# Antibody variants against a bacterial DUF4404 family protein

Target, a bacterial DUF4404 family protein: MSDDQLRQSLNELRSELERLKVEEALVRERLDALISGVETRLEKPEDTAHLQSLVQDLRQSISQFEVSHPRATGILNQIMVTLGNMGI

Starting antibody Fv, numbered sequentially along each chain: VH: QVQLVQSGAEVKKPGASVKVSCKASGYTIALYFMHWVRQAPGQGLEWIGYIMPDFNFIYYNQKFKNRVTMTRDTSTSTAYMELSRLRSEDTAVYYCARATSDYSGSVKYLDIWGQGTTLTVSS VL: DIQMTQSPSSLSASVGDRVTITCKASQSVYDFGANRLNWYQQKPGKAPKLLIYAASTLQSGVPSRFSGSGSGTDFTLTISPVQAEDFATYYCQQLVTSSSTFGAGTKLELK

In silico complex, binder last:
């Protein structure tokens, strides 16, 4: 199920939050906001404005962190794929 | 020292609008969720909504969705909540509160609160 | 929305007593390995103060006489022993990502 895939990706992303160093506050807060964005999509799937904002934030964060945090951005890419499969 | 300092008490007539400010110090306001909560006299706490970091998402309690606007100004470290078309039942103390999360991001909680802004709506 | 039923609405206690306050959610607040349930203390004329998050984790600086327990839908805040500064109103809060609900509050009064 696509919702199950999003939940799995969120679990993986939360594991990446736990691995962040203390001085990586910007990365932590950005990933935390993205986690909240995906959770909101799961809670309110009918909100298309939210979904558009979420996709924009995902693209921006992948671009920003791709070199420094490749595991986390790999998970963000998987979330993008899952959202695309759900019809966006 | 992390703190939130809110604007002073307001008295408004029905139909007017109010804009409450919440000035943050000791942390970067753009990196944390900001919630707004109100409390009518003698009543419990009522959640109004929040604005996420980087302001791509703003969520309002559906009760207020058409009357509330939340914004922030990072250059002044200040969050704002505006409530329009005021009614007498909007009389309450309005709080801003910073949200943070545990290390895993699984649970959010309101760890720092402003002192509250009293709004009185009367003719 | 998840309804939060808090009981009792008020109770009286003496310094030294053990008190328990309960909070029941209309549906489970457990998700992603955690109970999304927080407890706050509020004294008259003051803003609420966080006591406990994730059902049982004490916030920094909160005395160990406060403890939280429960999971899913049923949660308990315990104060033992009650101190003079603990007479206040207590609120539970569920906080899912897109919404939040507080319980109606429990006023703890000096007997």
């Amino acid at each position: 199920m696509s919702d199950d895939q999003l939940r799995q990706s969120l679990n993986e992303l939360r594991s990446e939050l736990e691995r962040l160093k203390v001085e990586e506050a910007l990365v932590r807060e950005r990933l935390d906001a993205l986690i909240s964005g995906v959770e909101t999509r799961l809670e309110k799937p009918e909100d298309t404005a939210h979904l558009q904002s979420l996709v924009q934030d995902l693209r921006q964060s992948i671009s920003q962190f791709e070199v420094s945090h490749p595991r986390a951005t790999g998970i963000l890419n998987q979330i993008m794929v899952t959202l695309g499969n759900m019809g966006i | 020292q992390v703190q939130l300092v809110q604007s002073g008490a307001e008295v408004k007539k029905p139909g007017a609008s109010v804009k409450v400010s919440c000035k943050a110090s000791g942390y970067t306001i753009a990196l944390y969720f900001m919630h707004w909560v109100r409390q009518a006299p003698g009543q419990g706490l009522e959640w109004i909504g929040y604005i996420m970091p980087d302001f791509n998402f703003i969520y309002y309690n559906q009760k207020f969705k058409n009357r509330v606007t939340m914004t922030r100004d990072t250059s002044t470290s200040t969050a704002y909540m505006e409530l329009s078309r005021l009614r007498s039942e909007d009389t309450a103390v309005y709080y801003c509160a910073r949200a943070t999360s545990d290390y895993s991001g699984s649970v959010k909680y309101l760890d720092i609160w402003g002192q509250g802004t009293t709004l009185t709506v009367s003719s | 929305d998840i309804q939060m039923t808090q009981s009792p609405s008020s109770l009286s206690a003496s310094v030294g007593d053990r008190v328990t306050i309960t909070c029941k959610a209309s549906q489970s607040v457990y998700d992603f390995g955690a109970n999304r349930l927080n407890w706050y203390q509020q004294k008259p004329g003051k803003a609420p103060k966080l006591l406990i998050y994730a059902a049982s984790t004490l916030q920094s600086g909160v005395p160990s006489r406060f403890s939280g327990s429960g999971s899913g839908t049923d949660f308990t805040l315990t104060i033992s022993p009650v101190q003079a500064e603990d007479f206040a109103t207590y609120y539970c809060q569920q906080l899912v990502t897109s919404s939040s609900t507080f319980g109606a509050g429990t006023k703890l009064e000096l007997k």

Every structure and binding verdict here comes from computational prediction, not from measurement.

## Design 1: light-chain D31K and F32Y

The starting antibody is the first template. In CDR-L1, light-chain D31 forms a salt bridge with target R7, while F32 lies against target R7, L10, N11, R14 and E39. What do D31K and F32Y together do to predicted affinity?

They lower it, and the template stays. The variant cannot be placed reliably on the target, so its contacts are unknown. A lysine facing R7 would plausibly turn attraction into repulsion, but its effect cannot be separated from the tyrosine's.

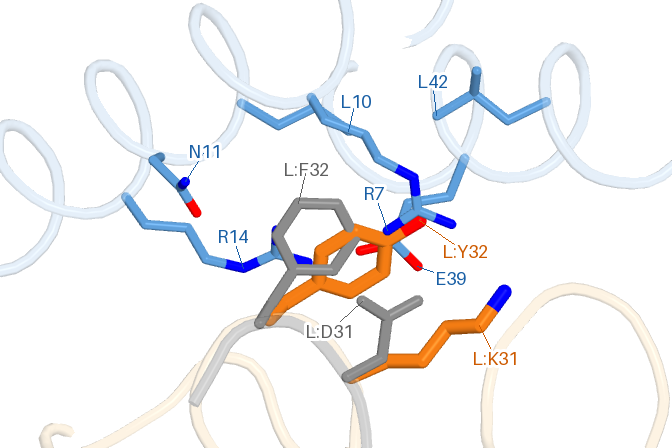
Light-chain D31K and F32Y are overlaid on the template's pose, with old side chains gray, new ones orange, and target R7, L10, N11, R14, E39 and L42 blue. Each close-up shows one of several predicted models, with close polar atoms joined by dashes; the discussion ignores those that don't recur across predictions.

## Design 2: heavy-chain Y103D

Heavy-chain Y103, in CDR-H3, hydrogen-bonds through its backbone to target R28. Does Y103D make the antibody a better predicted binder?

No, it is about the same, and the mutation is not kept. Aspartate makes the same bond, probably because a main-chain contact asks little of the side chain.

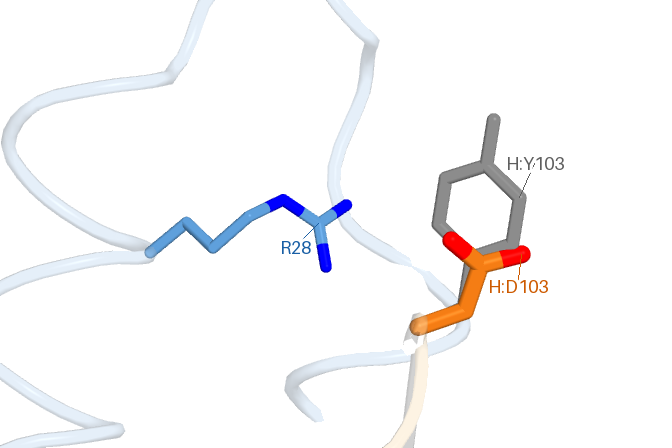
Heavy-chain Y103D is shown beside target R28.

## Design 3: heavy-chain F57W

Heavy-chain F57, in CDR-H2, rests against target G37 and H50. Is F57W a help, a hindrance or neither for predicted binding?

A help, and this design becomes the template. Tryptophan keeps those contacts, reaches target A33 and L54, and hydrogen-bonds to S53 and D57. Glycine leaves room on a helix surface, and the larger ring probably fills the space around G37 better while adding a polar NH group.

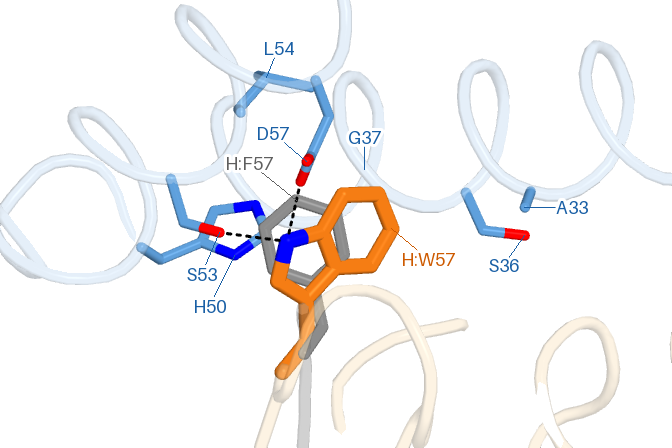
Heavy-chain F57W is shown among target A33, G37, H50, S53, L54 and D57.

## Design 4: heavy-chain F55V

In the template, heavy-chain F55 of CDR-H2 touches target R30, A33, L34 and D57, and its backbone bonds to S53. Will F55V let the antibody engage the target more strongly?

No, less strongly, the prediction says, so phenylalanine stays. The variant's pose is too uncertain to supply contacts. Valine is hydrophobic too, but is probably too short to span the surface that the ring covers.

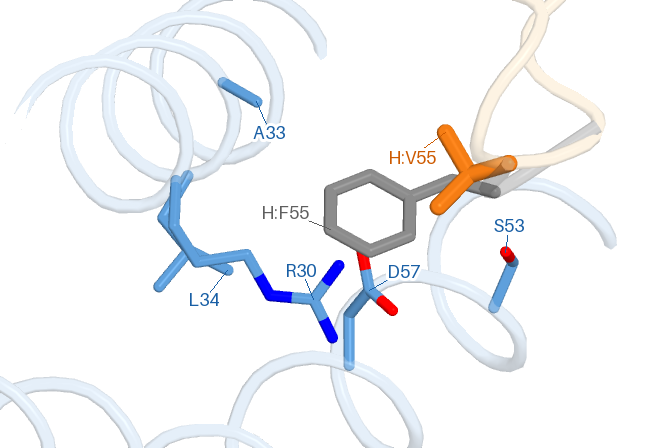
Heavy-chain F55V is shown with target R30, A33, L34, S53 and D57.

## Design 5: heavy-chain W57K

Heavy-chain W57 covers target A33, G37, H50 and L54 and hydrogen-bonds to S53 and D57. What does W57K do to predicted affinity?

It lowers it sharply, and the template is unchanged. No dependable bound arrangement emerges. A thin, flexible lysine is probably a poor substitute for a broad ring, and its charge would be costly to bury against this partly nonpolar patch.

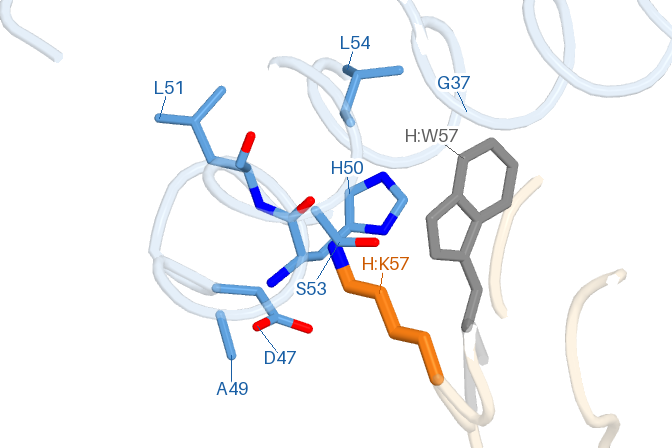
Heavy-chain W57K is overlaid on the template's pose near target G37, H50, S53 and L54.

## Design 6: light-chain T97A

Light-chain T97, in CDR-L3, sits against target S36 and E39, with a backbone hydrogen bond to E43. Does T97A make this a better predicted binder?

Yes, a far better one, and it becomes the template. Alanine retains those contacts, adding contact with target T40 and a backbone bond to it. Elsewhere, heavy-chain Y103 loses a bond to the backbone of target E18. Removing threonine's branch likely lets CDR-L3 settle closer to the helix.

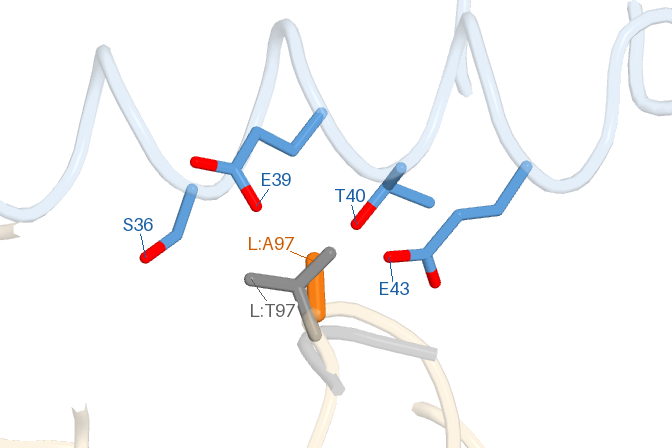
Light-chain T97A is shown with target S36, E39, T40 and E43.

## Design 7: heavy-chain F33S

Heavy-chain F33, in CDR-H1, lies over target A33 and S36. Is F33S expected to help binding, hinder it or do neither?

It is a large predicted hindrance and is dropped. Serine makes no lasting contact with the target. Heavy-chain M52 now meets target A33 and light-chain S98 meets target T40, but light-chain A97 loses its backbone bond to T40. The small target residues here probably need a bulky partner to fill the space above them.

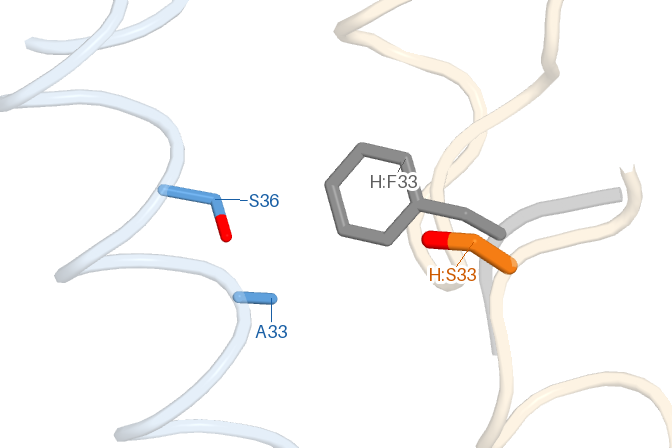
Heavy-chain F33S is shown with target A33 and S36.

## Design 8: heavy-chain I29F and S104R

Heavy-chain I29, in CDR-H1, has no consistent partner on the target, while heavy-chain S104, in CDR-H3, touches target E18. Will I29F and S104R together let the antibody engage more strongly?

Yes, more strongly in the model, and both enter the template. R104 lies against E18 and forms a salt bridge with it, F29 stays unengaged, and heavy-chain F55 loses touch with target A33. The new charge pair is a plausible explanation, but neither mutation is tested alone.

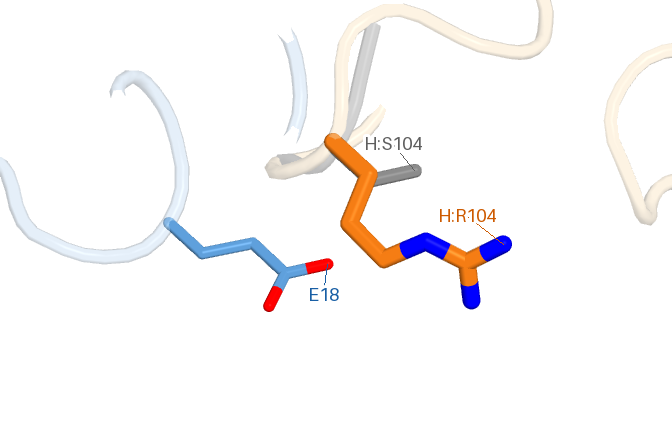
Heavy-chain S104R is shown beside target E18.

## Design 9: heavy-chain T100I and light-chain R36G

Heavy-chain T100, in CDR-H3, does not regularly touch the target. Light-chain R36, in CDR-L1, forms a salt bridge with target E39 but also sits near the positive target R14. What do T100I and R36G do to predicted affinity?

They lower it greatly, and neither is kept. Neither new residue engages the target, and the pose shifts. Heavy-chain W57 loses its bond to target S53, and light-chain F32 parts from target E39. Losing the salt bridge may outweigh any relief from repulsion, though T100I could also disturb its loop.

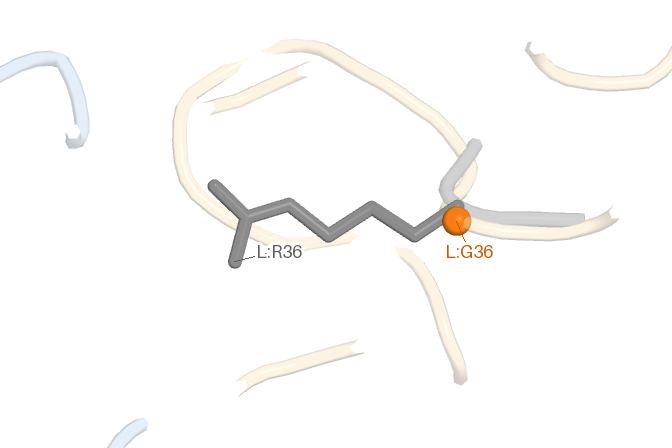
Light-chain R36G is shown with the template overlaid on the new pose and no target residue near enough to draw.

## Design 10: heavy-chain T28V

Heavy-chain T28, in CDR-H1, makes no persistent contact with the target. Does T28V make a better predicted binder?

No, it is essentially no different, and threonine stays. Valine finds no partner either, so exchanging a hydroxyl for a methyl group probably leaves the interface undisturbed.

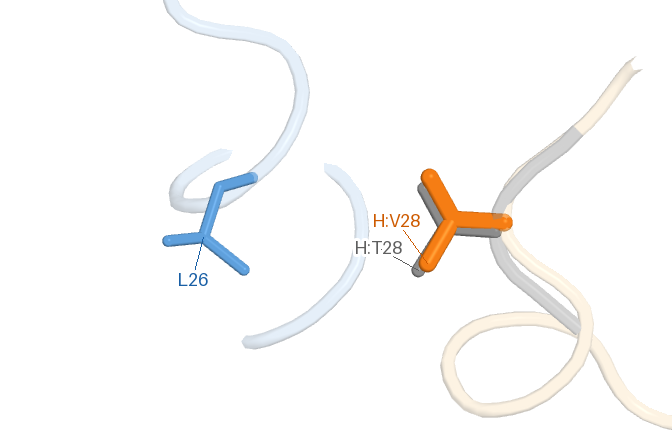
Heavy-chain T28V is shown with target L26.

## Design 11: heavy-chain L31K

Heavy-chain L31, in CDR-H1, leans on target L26 and E29. What is the computed verdict on L31K: help, hindrance or neither?

A severe hindrance, so leucine is retained. The model cannot settle on a pose. Although lysine might seem a match for E29, the site probably depends on nonpolar contact with L26 and the carbon stem of the glutamate.

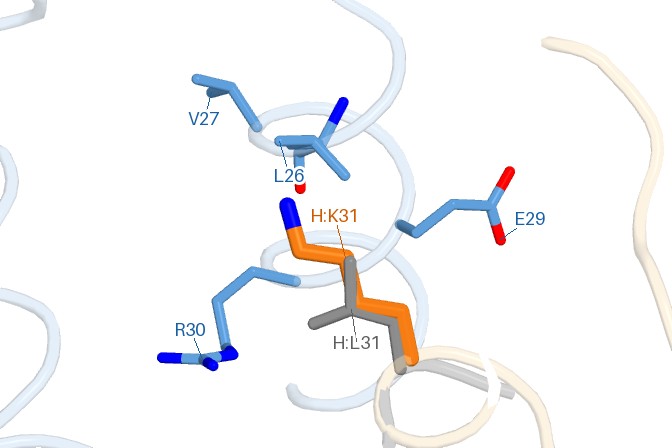
Heavy-chain L31K is overlaid on the template's pose near target L26, V27, E29 and R30.

## Design 12: heavy-chain Y59E

Heavy-chain Y59, in CDR-H2, contacts target T40 and K44 and hydrogen-bonds to D47. Will Y59E let the antibody engage more strongly?

No, about as strongly by prediction, and the template stands. Glutamate forms a salt bridge with K44 but lies near the negative D47. The attraction may roughly offset that repulsion and the lost ring contacts.

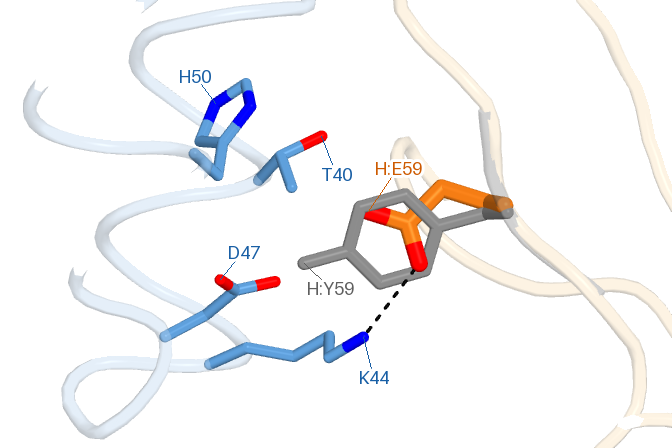
Heavy-chain Y59E is shown with target T40, K44, D47 and H50.

## Design 13: light-chain A97H

Light-chain A97 nestles against target S36, E39 and T40, and its backbone bonds to T40 and E43. What does A97H do to predicted affinity?

It lowers it, so alanine remains. Histidine touches only E43, and the backbone bonds disappear. Light-chain V96 loses target E43, while heavy-chain Y59 gives up target T40 and D47 and gains a bond to K44. The ring probably holds the loop away from the helix.

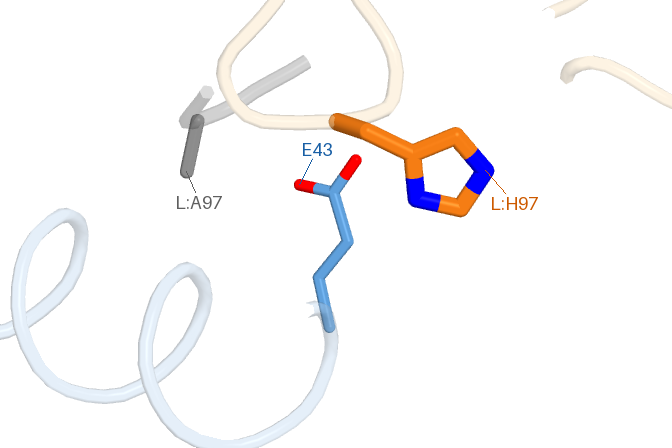
Light-chain A97H is shown beside target E43, with the template overlaid on the new pose.

## Design 14: heavy-chain Y59F

Heavy-chain Y59 lies along target T40 and K44 and bonds to D47. Does removing its hydroxyl with Y59F make a better predicted binder?

No, it is much the same, and tyrosine is kept. Phenylalanine loses the D47 bond, still meets T40 and K44, and adds target H50. Heavy-chain F55 regains target A33, while heavy-chain W57 loses its bond to target S53. The hydroxyl appears dispensable.

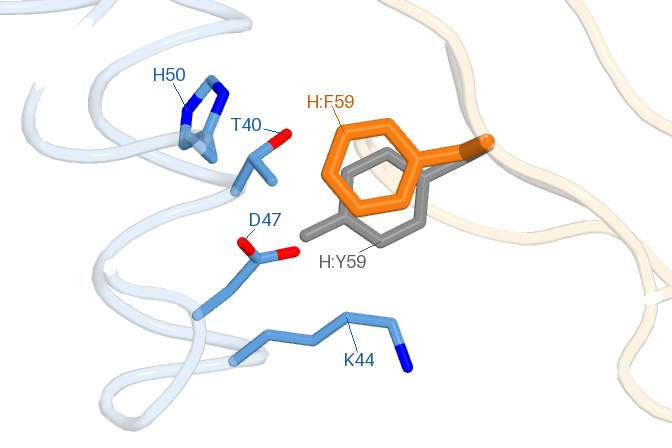
Heavy-chain Y59F is shown with target T40, K44, D47 and H50.

## Design 15: light-chain A97S

Light-chain A97 touches target S36, E39 and T40, with backbone bonds to T40 and E43. Is A97S a help, a hindrance or neither for predicted binding?

Neither, really, and the template holds. Serine preserves the backbone bonds, still touches S36 and E39, and adds a hydrogen bond to E39. Close packing with T40 goes, as does the bond from heavy-chain W57 to target S53. Being small and unbranched, serine probably fits much as alanine does.

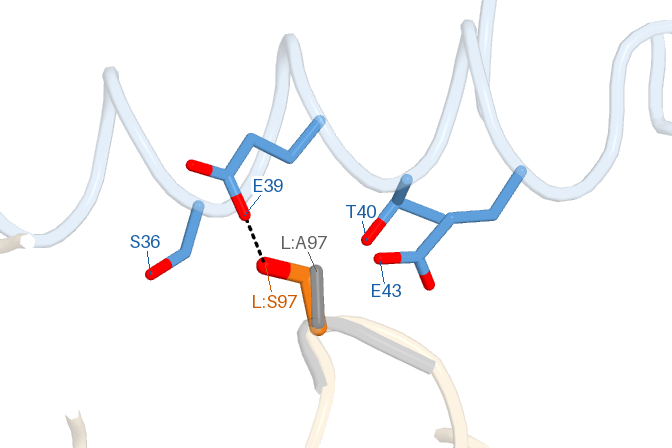
Light-chain A97S is shown with target S36, E39, T40 and E43.

## Design 16: heavy-chain W57Y

In the current template, heavy-chain W57 spans target A33, L34, G37, H50, L54 and D57 and bonds to S53 and D57. Will W57Y let the antibody engage more strongly?

No, less strongly in the model, so tryptophan stays. Tyrosine reaches only G37, H50 and L54, without the hydrogen bonds. Heavy-chain M52 and F55 pick up target A33, and heavy-chain Y59 picks up target H50, but these gains apparently cannot replace the larger ring.

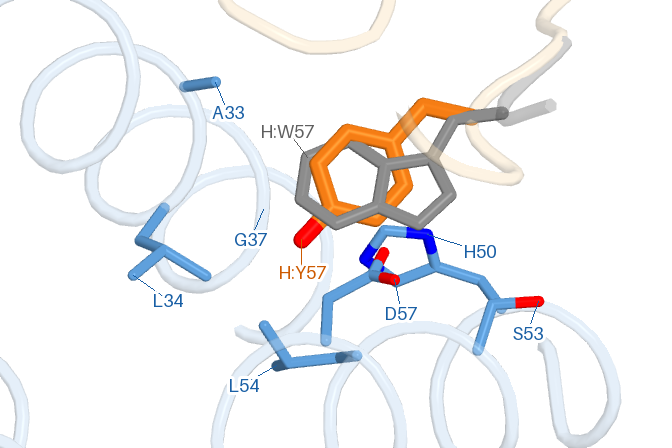
Heavy-chain W57Y is shown among target A33, L34, G37, H50, S53, L54 and D57.

## Design 17: heavy-chain T28K

Heavy-chain T28 still has no regular partner on the target. What does T28K do to predicted affinity?

Nothing meaningful, and the mutation is left behind. Lysine also stays unengaged, although heavy-chain F55 regains target A33. Position 28 probably lies too far toward the edge of the interface for the charge to matter.

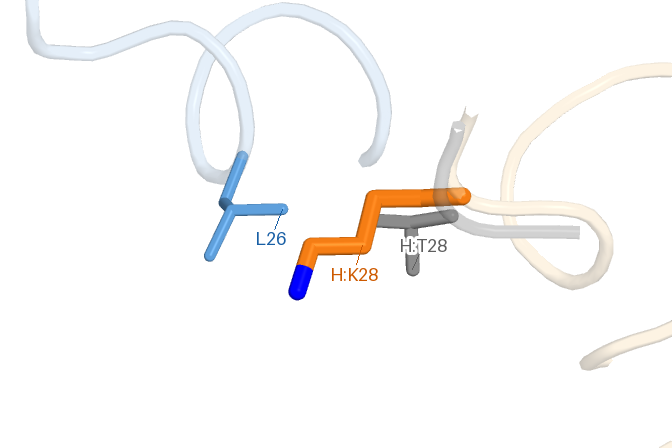
Heavy-chain T28K is shown with target L26.

## Design 18: light-chain A97Y

Light-chain A97 fits against target S36, E39 and T40 while its backbone bonds to T40 and E43. Does A97Y make a better predicted binder?

No, a worse one, and it is not adopted. Tyrosine hydrogen-bonds to target R7 and touches E39 and E43, but loses the backbone bonds. Light-chain F32 gains target N11, while light-chain V96 and S98 lose their packing against target E43 and K44, respectively. As with histidine, bulk likely unseats the loop.

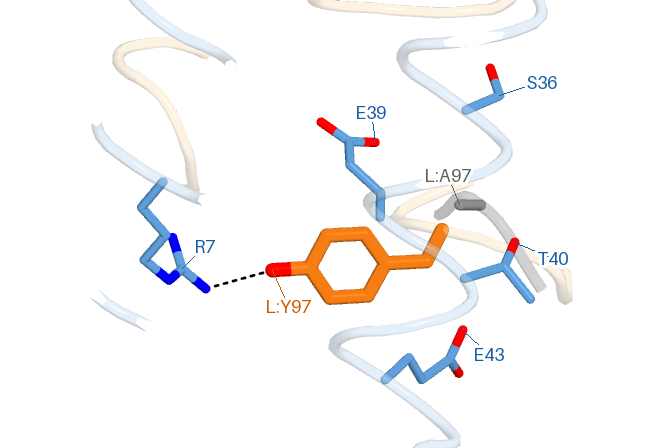
Light-chain A97Y is shown with target R7, S36, E39, T40 and E43.

## The best design overall

Design 8 is the best of the series and is predicted to bind far better than the start. It carries heavy-chain I29F, F57W and S104R, plus light-chain T97A.

Its sequence: VH: QVQLVQSGAEVKKPGASVKVSCKASGYTFALYFMHWVRQAPGQGLEWIGYIMPDFNWIYYNQKFKNRVTMTRDTSTSTAYMELSRLRSEDTAVYYCARATSDYRGSVKYLDIWGQGTTLTVSS VL: DIQMTQSPSSLSASVGDRVTITCKASQSVYDFGANRLNWYQQKPGKAPKLLIYAASTLQSGVPSRFSGSGSGTDFTLTISPVQAEDFATYYCQQLVASSSTFGAGTKLELK

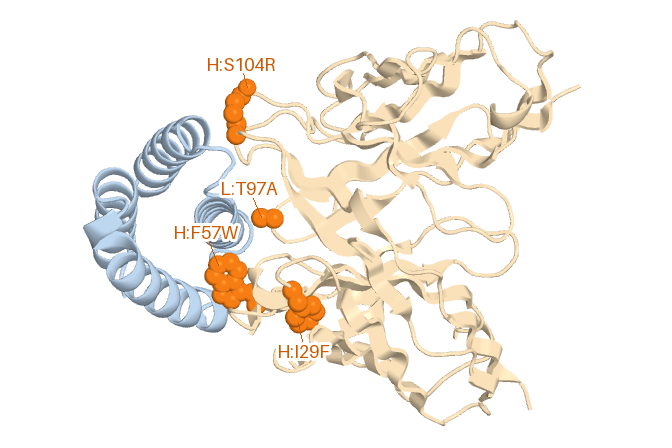
The whole complex is shown with the target pale blue, the antibody pale orange, and side chains that differ from the start as orange spheres.

## What this target wants from a binder

The predictions favor large rings over the helical surface around target A33, L34, G37 and L54. Tryptophan outperforms phenylalanine, tyrosine and lysine at heavy-chain 57, and phenylalanine beats the smaller residues tried at heavy-chain 33 and 55. Nearby, heavy-chain 31 favors nonpolar leucine against target L26.

At light-chain 97 they favor a small, unbranched residue, alanine or serine, with the backbone bonded to target T40 and E43.

Complementary charges complete the modelled interface. Heavy-chain D54, R104 and K108 pair with target R30, E18 and D32, respectively, and light-chain D31 and R36 pair with target R7 and E39, beside the ring of light-chain F32. None of these is tested by a single mutation, so their individual worth is uncertain. Heavy-chain 28, 59 and 103 tolerate the substitutions tried.

The predictions argue against lysine at heavy-chain 31 or 57, against shrinking the rings at heavy-chain 33, 55 or 57, and against branching or bulk at light-chain 97. More tentatively, they favor leaving the light-chain salt bridges intact.